# Refining a minibinder against a halobacterial DUF7344 protein

The starting design is a 78-residue minibinder that rests its first two helices against a mostly helical surface of a DUF7344 domain-containing protein from Halobacteria. All structures and outcomes described here are computed predictions, not laboratory measurements.

Target sequence: MSQTLTEFTDDLPRIADLTETERHTLLRDDRRRLVLDVFAERPSTVTLSEVATEIDAREGGYDADSDAVERVEVSLHHTHLPKMDELGVLSYRPETHHIVQ

Starting binder: PSPYYSSSEYYKFALEMLKYAEKWAKEDDIEALRELLDNVEEVREDVEEAEIEDEEREEILSILKKVEEIAEEKLRRQ

A model of the two together, with the target as the first chain:
């Protein structure tokens, strides 16, 4: 959890606190929505590589193309995880590639 | 608390993106270059708003400009 454990039933802690505009910004991008889905389905997922692998698979990456996963990783690392961190829905540590909910 | 990263983190972002721009331009990976341009724009916006020294901001923005130029040059040749 990127927030305290005091609100057990709300594992996406801060989406409810977002303005309408912020929520739209968060959810309009398919990969940001997929990050949220991955964490809801697999809350033990904590690294950039784990999330990118899951997202690539869901986007139809059945070809096992390592370049495709790398493209997802670069996008998550430089754009999506920082944006989601900025909105307060997770904490991303770029130096270790760890994500804290 | 600032919602932005430090200047050293943005430097690393920009240099990493430059490495990928050169790699994907060499590989003719058009899809990767298009996505990279979107990433550059998001990072540029954050760097412009971050509370970092003006000199550091200008250096980071200069690197991001190079990333953009490499990707755009390749995309125009399609």
């Amino acid at each position: 959890m990127s927030q305290t454990l005091t609100e057990f039933t709300d594992d996406l802690p801060r989406i409810a606190d977002l303005t309408e505009t912020e929520r739209h910004t968060l959810l309009r991008d398919d990969r940001r929505r997929l990050v949220l889905d991955v964490f809801a389905e697999r809350p033990s997922t904590v690294t950039l590589s784990e999330v990118a692998t899951e997202i690539d698979a869901r986007e139809g990456g059945y070809d096992a193309d390592s370049d495709a996963v790398e493209r997802v990783e670069v996008s998550l690392h430089h754009t999506h995880l920082p944006k989601m961190d900025e909105l307060g829905v997770l904490s991303y540590r770029p130096e270790t590639h760890h994500i804290v909910q | 608390p600032s919602p932005y990263y430090s200047s050293s983190e943005y430097y690393k972002f920009a240099l990493e993106m430059l490495k990928y721009a050169e790699k994907w331009a060499k590989e003719d990976d058009i899809e990767a270059l298009r996505e990279l341009l979107d990433n550059v724009e998001e990072v540029r916006e954050d760097v412009e708003e971050a509370e970092i020294e003006d000199e550091e901001r200008e250096e980071i923005l200069s690197i991001l400009k190079k990333v953009e130029e490499i990707a755009e040059e390749k995309l125009r040749r399609q």

On binder helix 1, Phe13, Glu16 and Met17 gather around target His78, while Tyr20 and Trp24 cover target Val74. Helix 2 runs past target Arg31, Arg71 and Thr79, and the binder's N-terminal loop lays Tyr5 against target Pro82 and Pro94. Each variant is built on and compared with the reference, the best design so far.

## Ala32 to Ser

Changing binder Ala32 to Ser increases predicted affinity greatly. On helix 2, alanine simply rests against target Arg71, whereas serine keeps that contact and adds a hydrogen bond. Binder Glu35 also gains a salt bridge to this arginine, and binder Glu31 comes into contact with it. The small hydroxyl may help hold the arginine among its partners. This variant becomes the reference.

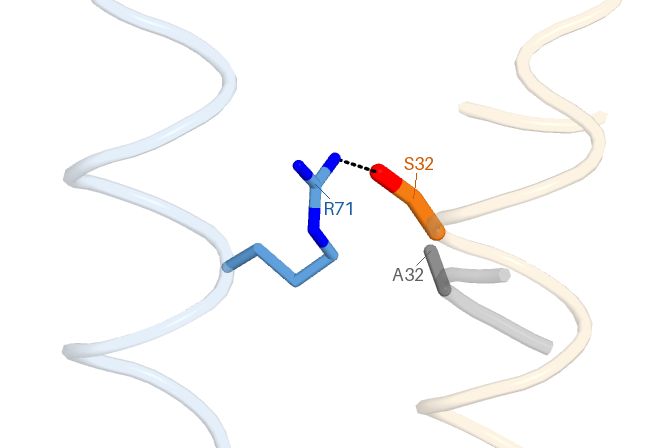
Ala32 to Ser beside target Arg71, with the old side chain gray, the new one orange and target residues blue. Throughout, dashed lines are the polar contacts of just the one model drawn; the text goes by what most predictions agree on, which may be fewer bonds.

## Ser62 to Ala

With binder Ser62 changed to Ala, the variant scores level with the reference. Neither side chain makes a lasting target contact from this spot on helix 3, which probably explains the indifference. Ser62 stays.

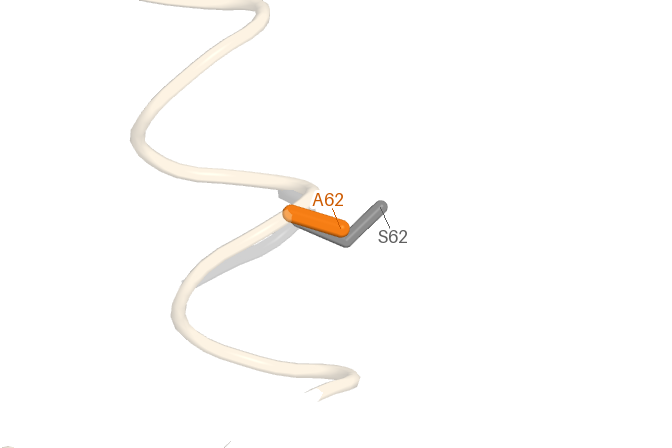
Ser62 to Ala, with no target residue near enough to draw.

## Tyr5 to Leu and Glu16 to Val

Together, binder Tyr5 to Leu and Glu16 to Val underperform badly in silico. In the reference, the tyrosine lies against target Pro82 and Pro94, and the glutamate hydrogen-bonds to target His77 and His78. Leucine lacks the flat ring and valine cannot make those bonds, but the variant has no reliable placement, so its contacts are unknown. Neither change is kept.

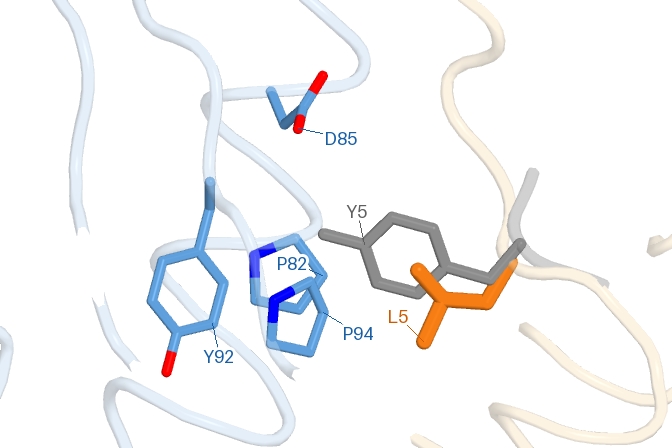
Tyr5 to Leu, laid onto the reference pose near target Pro82, Asp85, Tyr92 and Pro94.

## Glu16 to Ser

Binder Glu16 to Ser, made alone, scores far below the reference and is dropped. The model can no longer dock the binder with confidence. Serine is polar, but probably too short to reach from helix 1 to target His77 and His78 as the carboxylate does.

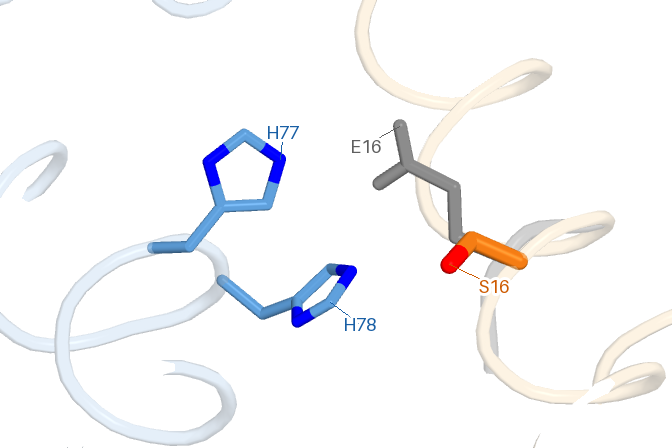
Glu16 to Ser, overlaid on the reference pose beside target His77 and His78.

## Lys23 to Arg, Glu27 to Ala and Val43 to Ala

Combining binder Lys23 to Arg, Glu27 to Ala and Val43 to Ala decreases predicted affinity sharply. In the reference, Lys23 forms salt bridges with target Asp67 and Glu70, Glu27 sits near the like-charged target Asp67, and Val43 touches target His78. The variant's position is uncertain. Altered charge pairing or lost packing could be responsible, and the set is discarded.

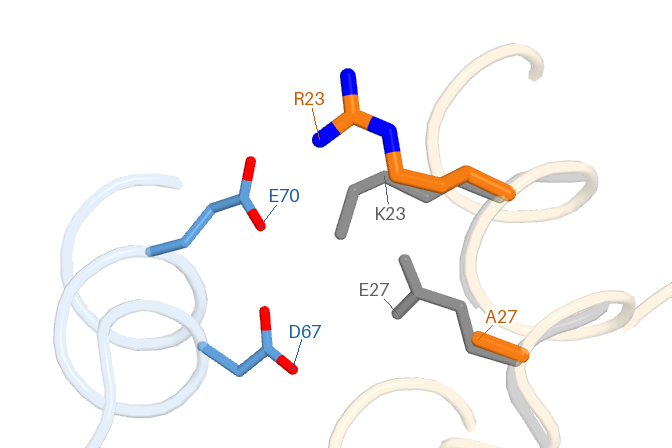
Lys23 to Arg and Glu27 to Ala, placed on the reference pose by target Asp67 and Glu70.

## Ser2 to Pro and Glu9 to Thr

For binder Ser2 to Pro with Glu9 to Thr, the predicted effect is positive. Loop position 2 has no stable target contact before or after. On helix 1, threonine removes a negative charge near target Glu95 and settles against target Pro94, while binder Tyr5 gains a hydrogen bond to target Asp85. Relief of repulsion is plausible, though neither change is tested alone. Both enter the reference.

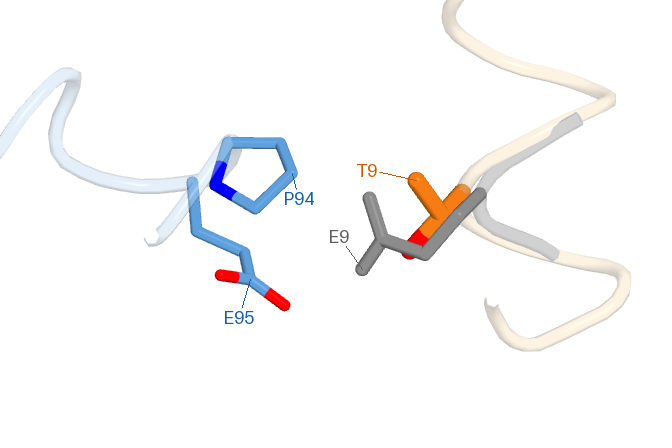
Glu9 to Thr near target Pro94 and Glu95.

## Glu42 to Ile

Binder Glu42 to Ile leaves predicted affinity about the same. Isoleucine preserves the helix 2 contact with target Thr79 but gives up a salt bridge to target Lys83. That bridge may be worth little, or nonpolar packing may compensate. The reference keeps Glu42.

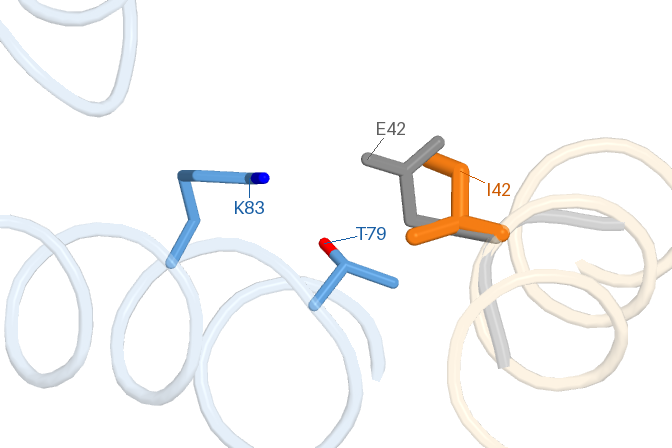
Glu42 to Ile beside target Thr79 and Lys83.

## Pro2 to Met, Phe13 to His and Glu42 to Ala

The variant with binder Pro2 to Met, Phe13 to His and Glu42 to Ala scores far below the reference. Phe13 spans target His77, His78, Pro82 and Pro94. Histidine loses the prolines and hydrogen-bonds to target His78, which loses its bond to binder Glu16. Binder Met2 makes no lasting contact, and Ala42 touches target Thr79 without the bridge to target Lys83. The smaller, polar ring is a likely but unproven cause. Nothing is carried forward.

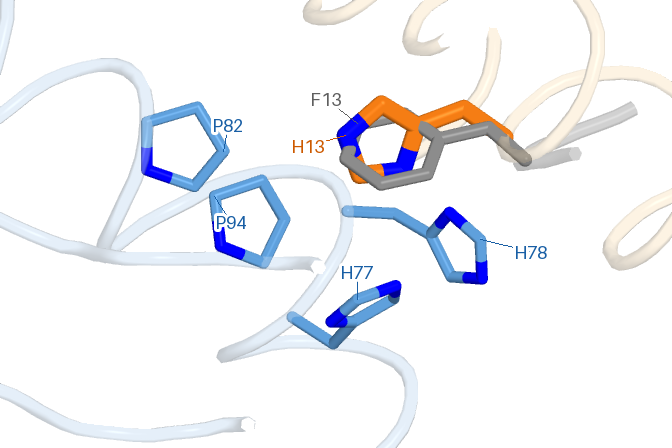
Phe13 to His among target His77, His78, Pro82 and Pro94.

## Glu16 to Met

Changing binder Glu16 to Met has a strongly negative predicted effect. Methionine reaches target His77 and His78 but replaces the side-chain hydrogen bonds with packing, and binder Glu35 loses its bridge to target Arg71. New hydrogen bonds from binder Thr9 and the Phe13 backbone do not make up the difference. Taken with the serine result, this suggests that the site needs both reach and polarity. Glu16 stays.

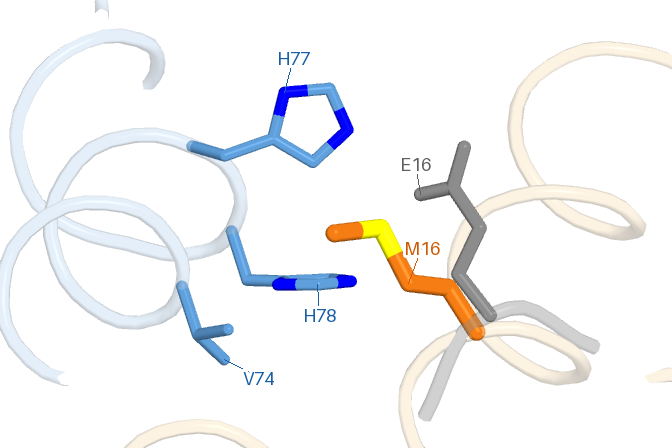
Glu16 to Met beside target Val74, His77 and His78.

## Thr9 to Ser, Phe13 to Gly and Glu35 to Ala

Binder Thr9 to Ser, Phe13 to Gly and Glu35 to Ala together underperform severely in silico and are rejected. No dependable arrangement emerges. The changes trim the side chain against target Pro94, remove the ring over the target histidines and delete the acid paired with target Arg31 and Arg71. Glycine may also loosen helix 1, but these effects cannot be separated.

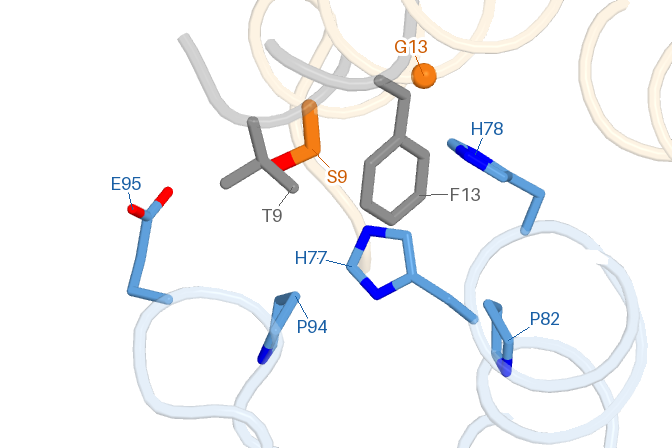
Phe13 to Gly and Thr9 to Ser near target His77, His78, Pro82, Pro94 and Glu95.

## Met17 to Ser and Ser32 to Tyr

With binder Met17 to Ser and Ser32 to Tyr, predicted affinity decreases steeply. The original residues touch target His78 and hydrogen-bond to target Arg71, respectively, while the new complex is too uncertain to read. Tyrosine may be too bulky beside the arginine, although the shorter residue 17 could contribute. The reference stands.

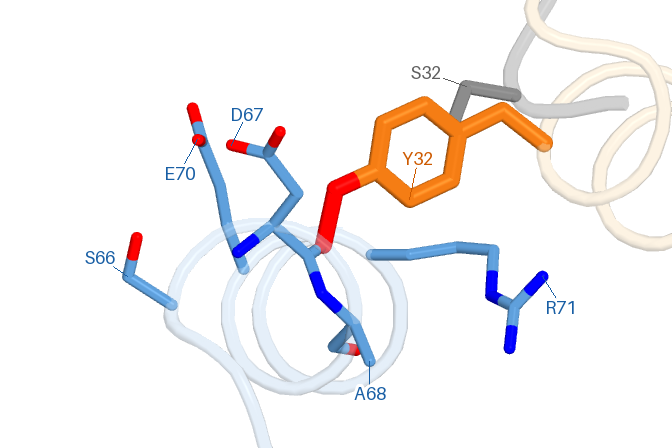
Ser32 to Tyr near target Ser66, Asp67, Ala68, Glu70 and Arg71.

## Tyr20 to Phe and Glu31 to Met

The predicted effect of binder Tyr20 to Phe with Glu31 to Met is neutral. Phenylalanine covers target Glu70 and Val74 as tyrosine does, suggesting that the hydroxyl is dispensable. On helix 2, methionine makes fuller contact with target Arg71, which the glutamate only grazes. Neither change is adopted.

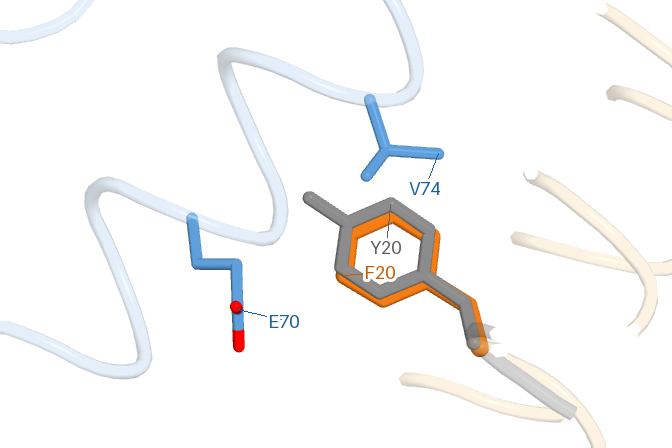
Tyr20 to Phe against target Glu70 and Val74.

## Met17 to Thr

Binder Met17 to Thr scores on a par with the reference and is not retained. The shorter side chain only brushes target His78, and binder Glu16 loses its bond to target His77. Binder Tyr5 gains contacts with target Asp85 and the backbone of target Tyr92, so gains and losses may balance.

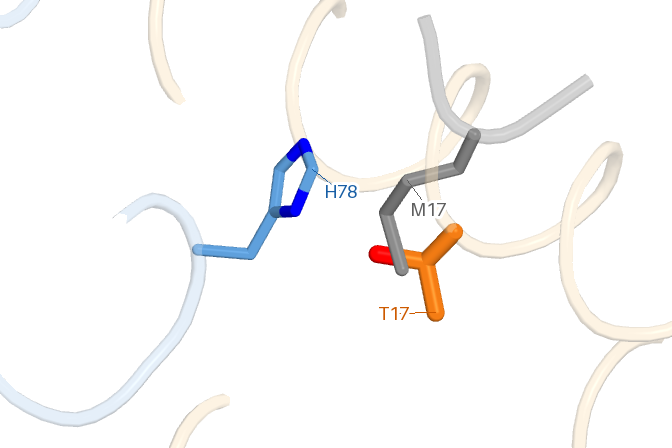
Met17 to Thr beside target His78.

## Ser32 to Glu and Glu42 to Phe

Pairing binder Ser32 to Glu with Glu42 to Phe has a large negative predicted effect. Glu32 still touches target Arg71, but loses the hydrogen bond and brings negative charge close to target Asp67. Binder Phe42 keeps contact with target Thr79 and lacks the salt bridge, much like the tolerated isoleucine. This points toward position 32, without excluding a cost from the ring's bulk. Both changes are dropped.

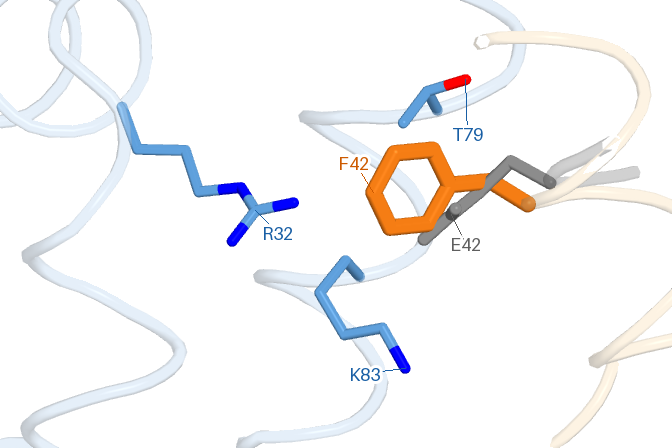
Glu42 to Phe near target Arg32, Thr79 and Lys83.

## Glu35 to Gly

Binder Glu35 to Gly underperforms in silico. The salt bridges to target Arg31 and Arg71 vanish, as does the hydrogen bond from binder Ser32 to target Arg71. The acid and the hydroxyl seem to work together, and glycine may also weaken helix 2. Glu35 stays.

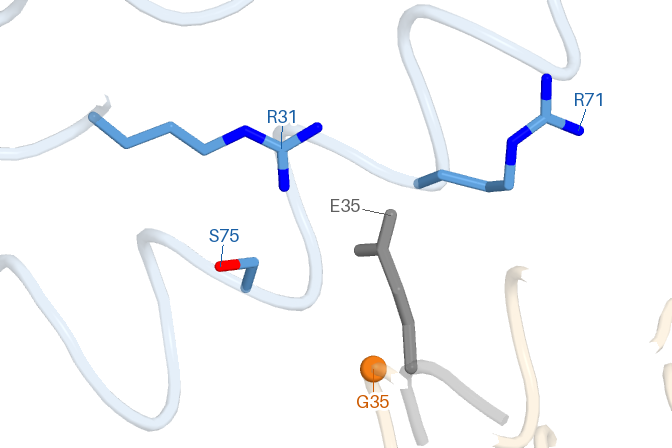
Glu35 to Gly near target Arg31, Arg71 and Ser75.

## Met17 to Leu, Asp29 to Asn and Glu31 to Arg

Together, binder Met17 to Leu, Asp29 to Asn and Glu31 to Arg outperform the reference in silico. Leucine maintains contact with target His78. In the binder loop, Asn29 trades a salt bridge with target Arg71 for a hydrogen bond to target Asp67, against which binder Trp24 now packs. Binder Arg31 leans on target Arg71, despite the like charge of that residue and of target Arg31. A neutral amide may suit the nearby acid, but these mixed contacts do not clearly explain the gain. All three changes are kept.

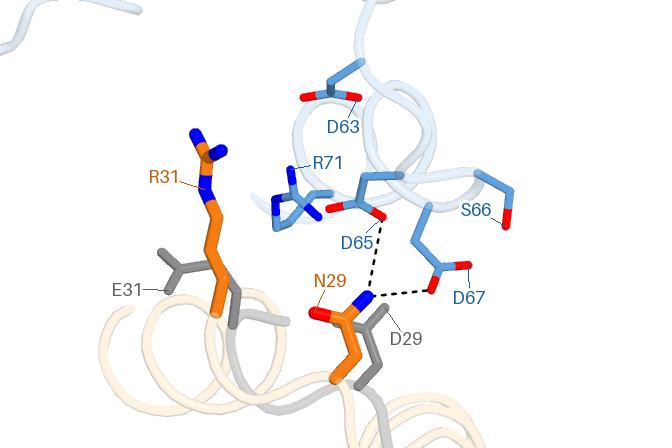
Asp29 to Asn and Glu31 to Arg near target Asp63, Asp65, Ser66, Asp67 and Arg71.

## The resulting design

This last variant is the best overall and scores far above the start. It carries Ser2 to Pro, Glu9 to Thr, Met17 to Leu, Asp29 to Asn, Glu31 to Arg and Ala32 to Ser, and its interface is modelled with confidence.

Final binder: PPPYYSSSTYYKFALELLKYAEKWAKEDNIRSLRELLDNVEEVREDVEEAEIEDEEREEILSILKKVEEIAEEKLRRQ

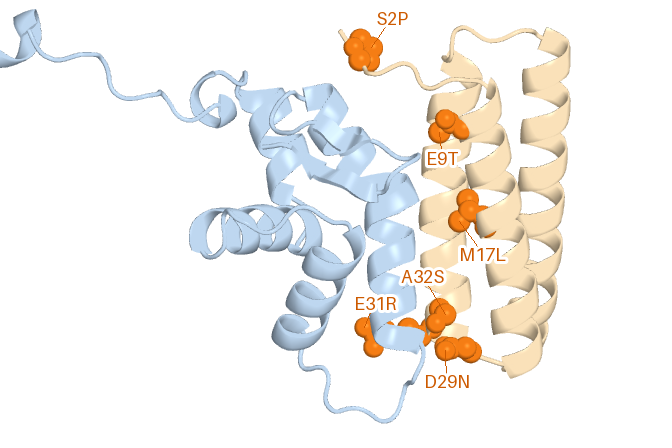
The final complex, with the target pale blue, the binder pale orange and side chains that differ from the start as orange spheres.

## What this target wants from a binder

The predictions most clearly favor well-placed polar groups on the binder: a glutamate at 16 reaching target His77 and His78, a small hydroxyl at 32 for target Arg71, and an acid at 35 bridging target Arg31 and Arg71.

Less directly, combined changes support aromatic rings at binder positions 5 and 13 over the target's prolines and histidines, and an uncharged threonine at 9 near target Glu95. They also support binder Lys23 and Asn29 facing target Asp67. Binder Tyr20 and Trp24 cover target Val74, though the tryptophan is never varied. Binder positions 17, 20, 31 and 42 tolerate some substitution.

The predictions argue against short or nonpolar residues at binder position 16 and against glycine at 35. More tentatively, they disfavor shrinking the ring at 13 and adding bulk or negative charge at 32.